Researcher: The target is bacterial shikimate kinase. The site combines helices and loops, with hydrophobic patches and many acidic side chains.

Target sequence: MDNIVLIGFMGTGKSTVGQHLSERLELEFVDSDEVIEERAGREISSIFAEYGEEYFRDLETEVITDLSRQQRLVISTGGGVVLRQENIEQLRKKGTIILLTAEPEVILDRVKDSDRPLLEVPEPLEKIKEMLADRREYYDITEYKIDTSQMSVAEVVAEIEKIISNEGG

Starting minibinder, 87 residues: GISLVRQFMRTLVEFVKAYKAGASEEELERLAERMRELLRQMSPEEIEQAGREAYDLAFYIDERKHPDFNGFPAYLVFLALLAEVQQ

Predicted starting complex, target first:
Amino acid sequence: MDNIVLIGFMGTGKSTVGQHLSERLELEFVDSDEVIEERAGREISSIFAEYGEEYFRDLETEVITDLSRQQRLVISTGGGVVLRQENIEQLRKKGTIILLTAEPEVILDRVKDSDRPLLEVPEPLEKIKEMLADRREYYDITEYKIDTSQMSVAEVVAEIEKIISNEGG
Amino acid sequence: GISLVRQFMRTLVEFVKAYKAGASEEELERLAERMRELLRQMSPEEIEQAGREAYDLAFYIDERKHPDFNGFPAYLVFLALLAEVQQ
């Protein structure tokens, strides 16, 4: 069994879907952000704060390279993995890349803090739409796209199983 | 020393964590004012770098794993503070 790689914007459910999928298929679940944090000995927010983006990107590529050489993984990836073509090329060698998407309104609802809004920040929905537009071409690297907006975790897992069965058949 | 961008990013992360932990408005305003001071000192190139880092950080959040931090609000805080400083 090759790897199953989940890419997508924050708030699309990659980790939750990946965990359920791995249990159902009896594969190992790996979150690349967790591996990055284990290697760095600190949280990603701290890595950015202390060392900056270039350091983080290099560590991320190192982790992706190591994971891509393994088999029988469900890999949940961080949002920046698609920014480097070499990450995608490595992951594709032994894996099927699946994009999880959601409507901007659904993403906002999943990532905002409605109980205690931050400073009077302008129009967060428009910012999500801009971020999605910026990422659109980076996501044109797979034909397997699943819009999770109206789907349960179980329904998303079932759709992925269909994709994997067709890849084998 | 530590560059202005590094100082800003450290303070930004601290602000969002304090906010989610229920810090007082006084503590949050102290951190926000520190960030405004840093932004006012930055060159246009440093502002661009801080914006890129805040933007990229917005994509690296797993709320299940890190309930004390969310990168998307951090990016919004950066945008709001920058707008204030440039007025």

Modeller: All the structures and binding changes here are computed predictions, not observations. Each mutant is built on, and compared with, the best design so far, called the reference.

Researcher: How does Y55F/F72W change predicted binding?

Modeller: It erodes it, so the start remains the reference. On binder helix 3, Phe55 loses tyrosine's hydrogen bond to target Asp134 but adds packing on Leu132 and Arg135. On helix 4, Trp72 loses contact with target Pro124, Lys127 and Met131. Either swap could be responsible.

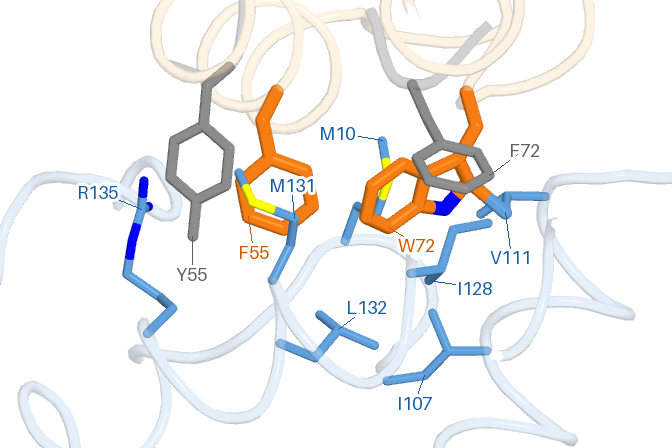
Y55F/F72W, with old side chains gray, new ones orange and target residues, including Met10, Val111 and Met131, blue. In every panel, a dashed line is a polar contact in that particular model; the text counts only contacts that most of the models share.

Researcher: True or false: D56A strengthens predicted binding.

Modeller: True, and this mutant becomes the reference. Binder Asp56, on helix 3, forms a salt bridge with target Arg57 but lies near the target's negative Glu53. Alanine removes both charge interactions and still packs against target Phe48 and Glu53. Relief from repulsion probably outweighs the lost bridge.

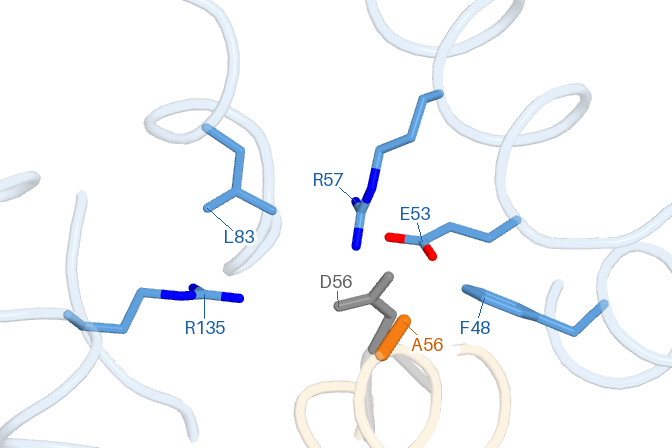
D56A beside target Phe48, Glu53 and Arg57.

Researcher: If the binder carries R6T/Y60V, does modelled binding get stronger?

Modeller: No, it weakens, and neither swap stays. On binder helix 1, Arg6 hydrogen-bonds to the backbone of target Phe48 and Ala49, whereas the shorter threonine only grazes that surface. In the binder's loop, Val60 keeps tyrosine's contact with target Ile44 and adds Phe48, despite lacking a ring. The two effects cannot be separated.

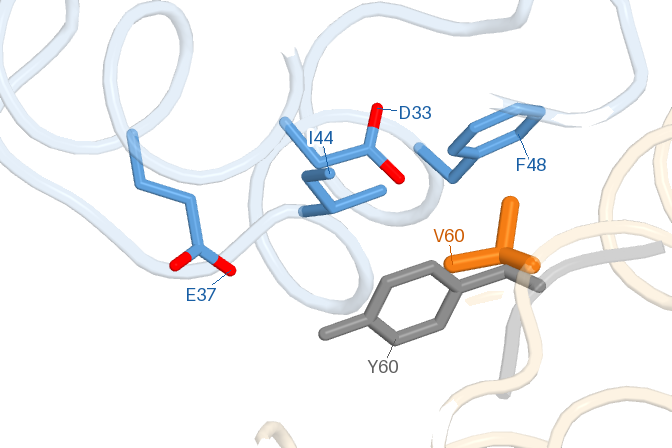
Y60V near target Ile44 and Phe48.

Researcher: With R6N/Y19W, does predicted binding suffer?

Modeller: No, it holds steady, and the reference stands. Binder Asn6 hydrogen-bonds to the backbone of target Glu50, perhaps replacing arginine's bonds. Further along helix 1, Trp19 loses a hydrogen bond to target Ser114 and one to Arg116, but still lies against Arg116 and Leu118. Binder Arg10 also loses its salt bridge to target Glu50.

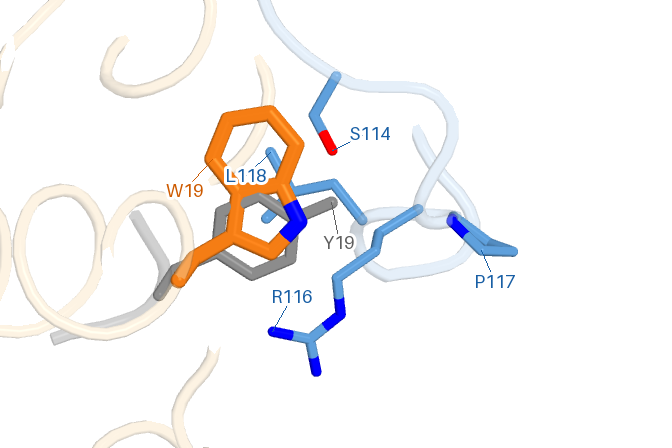
Y19W alongside target Ser114, Arg116 and Leu118.

Researcher: Is the A58L/F72W mutant expected to bind more tightly than the reference?

Modeller: No, predicted binding is weaker, so it is dropped. Leu58, on binder helix 3, turns a marginal contact with target Met131 into packing, while binder Trp72 again loses target Pro124. Both mutants carrying Trp72 fare worse, suggesting that phenylalanine fits this hydrophobic patch better, though neither isolates the swap.

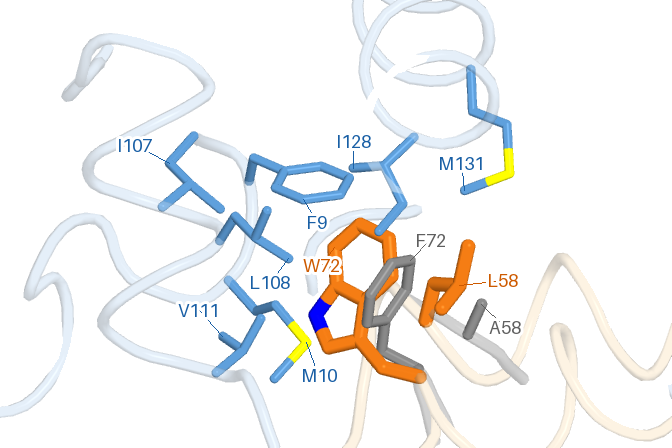
A58L/F72W among target Met10, Val111, Ile128 and Met131.

Researcher: Briefly, what does R6Y/A56L do to binding?

Modeller: It erodes predicted binding sharply and is discarded. Binder Tyr6 rests against target Ala49 and Glu50 without arginine's backbone hydrogen bonds. Binder Leu56 touches the same target residues as alanine, so its bulk finds no new partner. Binder Arg10 loses its salt bridge too, but R6N/Y19W tolerates that loss.

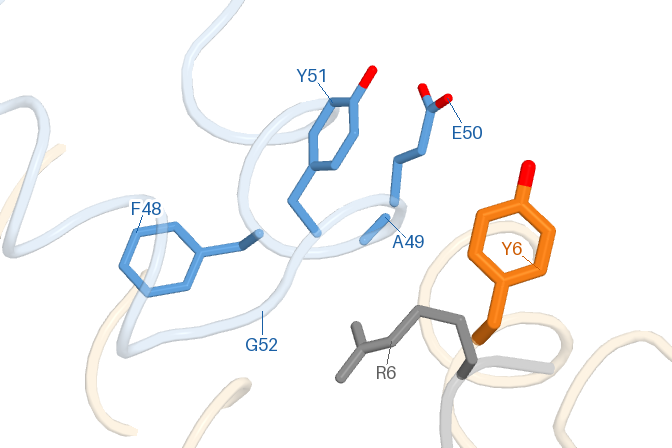
R6Y next to target Phe48, Ala49 and Glu50.

Researcher: True or false: A56I/F69L strengthens computed binding.

Modeller: False; it gets much weaker, and the reference stays. Binder Ile56 reaches target Leu83 as well as Phe48 and Glu53, while Leu69, in the binder's loop, loses phenylalanine's contact with target Ser45. Both mutants with a bulky hydrophobic residue at 56 fare badly, hinting at limited room, although each carries another swap.

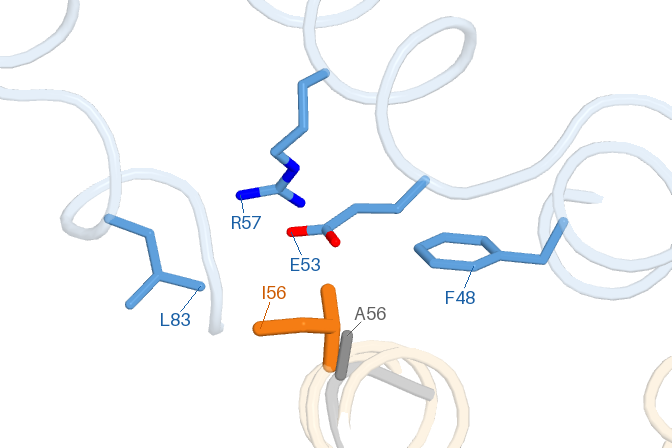
A56I with target Phe48, Glu53 and Leu83.

Researcher: If the binder carries I61V/E84R, does predicted binding get stronger?

Modeller: Yes, and both swaps join D56A in the reference. In the binder's loop, Val61 keeps target Met10 but lets go of Val111, while nearby binder Arg64 gains contact with target Asp31 and Asp33. Position 84, on binder helix 4, has no lasting target contact either way. The loop may settle better, or added positive charge may suit this acidic target; the contacts do not decide it.

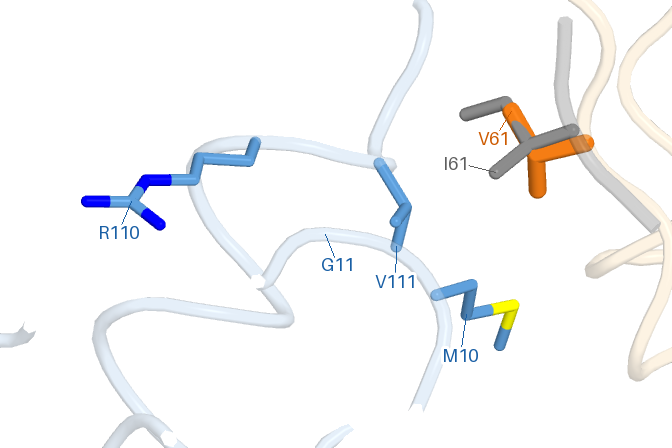
I61V near target Met10 and Val111.

Researcher: Does modelled binding suffer with F59I/A83K?

Modeller: Yes, it suffers, so neither is kept. Phe59, on binder helix 3, lies against target Phe9, Met131 and Arg135. Isoleucine keeps Arg135 and gains Gly79 but loses both hydrophobic partners. Binder position 83, on helix 4, makes no stable contact before or after, so the lost ring is the likelier cause, though unproven by this pair.

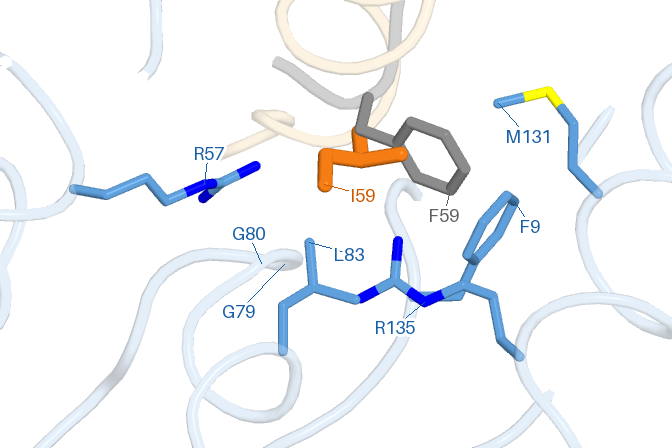
F59I amid target Phe9, Gly79, Met131 and Arg135.

Researcher: Is F59I alone predicted to bind more tightly than the reference?

Modeller: No, it is weaker, and Phe59 stays. Binder Ile59 now contacts only target Gly79, giving up Phe9, Met131 and Arg135. This swap is harmful by itself, probably because a short, branched side chain cannot span the surface that a flat ring covers.

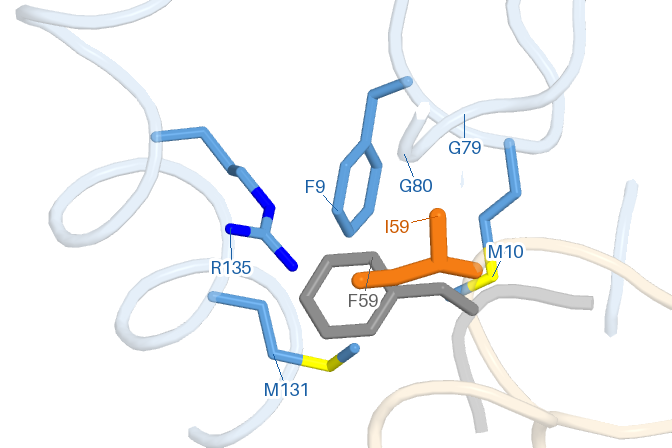
F59I with target Phe9, Met10, Gly79 and Met131.

Researcher: How does Y55E change predicted binding?

Modeller: It leaves it about as is, and the reference is unchanged. Binder Glu55 still touches target Met131 but trades the hydrogen bond with Asp134 for a like-charge encounter. Binder Tyr19 gains contact with target Pro117, which may offset that cost.

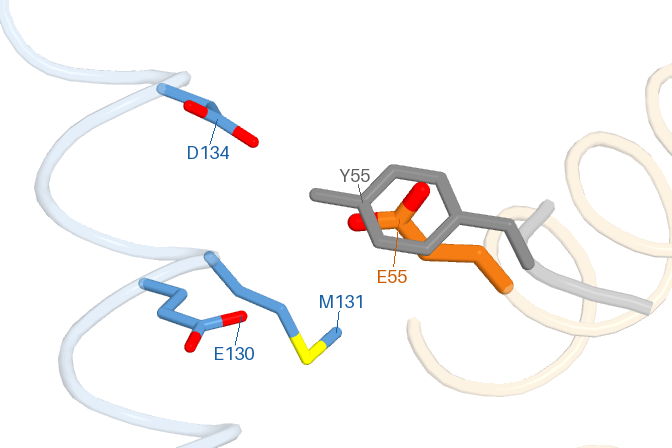
Y55E beside target Glu130, Met131 and Asp134.

Researcher: True or false: R6S/F69I strengthens modelled binding.

Modeller: False; it gets far weaker, and both are dropped. Binder Ser6 keeps a backbone hydrogen bond to target Ala49 but loses Phe48 and Glu50, and binder Arg10 and Val13 lose packing nearby. Binder Ile69 still touches target Ser45. A loosened helix 1 or the missing ring at 69 could explain it.

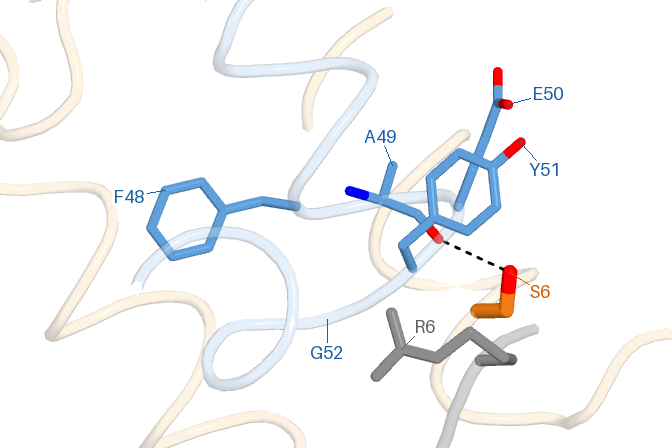
R6S near target Phe48, Ala49 and Glu50.

Researcher: If the binder carries D62H, is binding expected to strengthen?

Modeller: No, the prediction stays about the same, so Asp62 remains. Histidine in this binder loop removes a like-charge pairing with target Glu37 but only brushes Asp33. Binder Arg64 loses contact with target Asp31 and Asp33, so gains and losses may cancel.

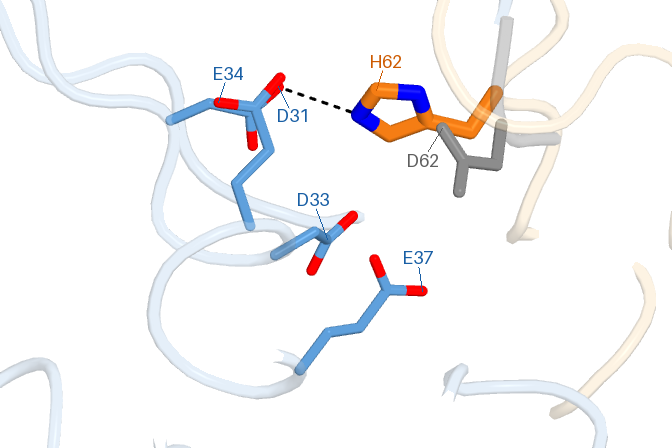
D62H facing target Asp31, Asp33 and Glu37.

Researcher: With K65S, does computed binding suffer?

Modeller: No, it holds steady, and so does the reference. Lys65, in the binder's loop, forms a salt bridge with target Glu37, whereas serine has no persistent partner. That bridge apparently contributes little, as is common when water competes for the charges.

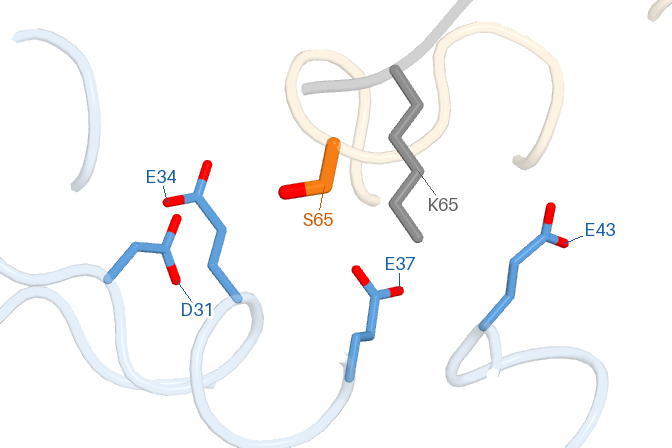
K65S near target Glu34 and Glu37.

Researcher: Is the Y55E/P73L mutant predicted to bind more tightly than the reference?

Modeller: Yes, and both swaps are carried forward. On binder helix 4, Pro73 hardly reaches target Leu118, while leucine packs against both Leu118 and Asp113. Binder Glu55 loses target Met131 and sits near the negative Asp134. Since Y55E alone is neutral, the gain probably comes from Leu73 filling out this contact.

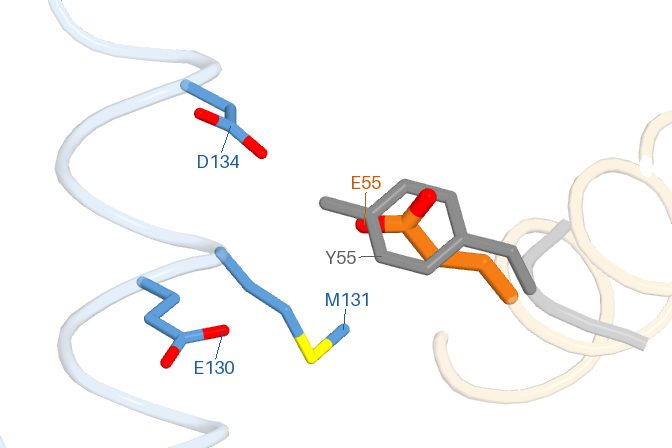
Y55E with target Glu130, Met131 and Asp134.

Researcher: What does Y60I do to predicted binding?

Modeller: It erodes it, so Tyr60 stays. In the binder's loop, isoleucine keeps target Ile44, Phe48 and Phe56 but loses Asp33. Tyrosine's longer, polar-tipped ring seems better suited to a hydrophobic patch with an acidic edge, which also fits the decline with R6T/Y60V.

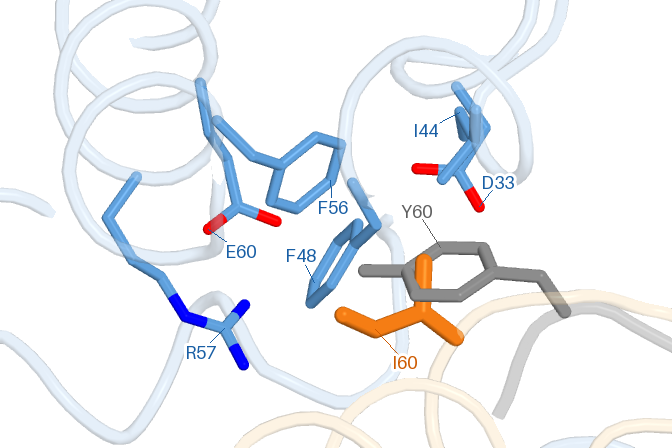
Y60I among target Asp33, Ile44, Phe48 and Phe56.

Researcher: Which design is best overall?

Modeller: The one carrying Y55E/D56A/I61V/P73L/E84R. It is predicted to bind far better than the start, with a confidently modelled interface.

Its sequence: GISLVRQFMRTLVEFVKAYKAGASEEELERLAERMRELLRQMSPEEIEQAGREAEALAFYVDERKHPDFNGFLAYLVFLALLARVQQ

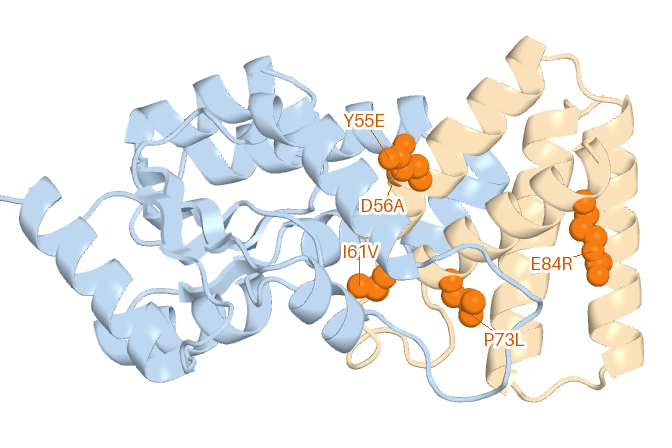
The final complex, with the target pale blue, the binder pale orange and side chains that differ from the start as orange spheres.

Researcher: What does this target want from a binder?

Modeller: The predictions favor aromatic rings at binder positions 59 and 60: phenylalanine against target Phe9 and Met131, and tyrosine against Ile44, Phe48 and Phe56. They favor a small, uncharged residue at binder 56, beside target Glu53, and apparently leucine at binder 73, against target Leu118. Binder Val61 and Arg84 are supported only as a pair.

Less certainly, they favor keeping binder Phe69 and Phe72, and a hydrogen-bond donor with enough reach at position 6, such as arginine or asparagine. Helix 1 also holds target Arg116 and Leu118 through the ring at binder 19. Binder positions 55, 62 and 65 tolerate the single swaps tried.

The clearest thing to avoid is isoleucine at binder 59 or 60. Paired swaps also argue against bulk at 56, tryptophan at 72 and aliphatic replacements at 69.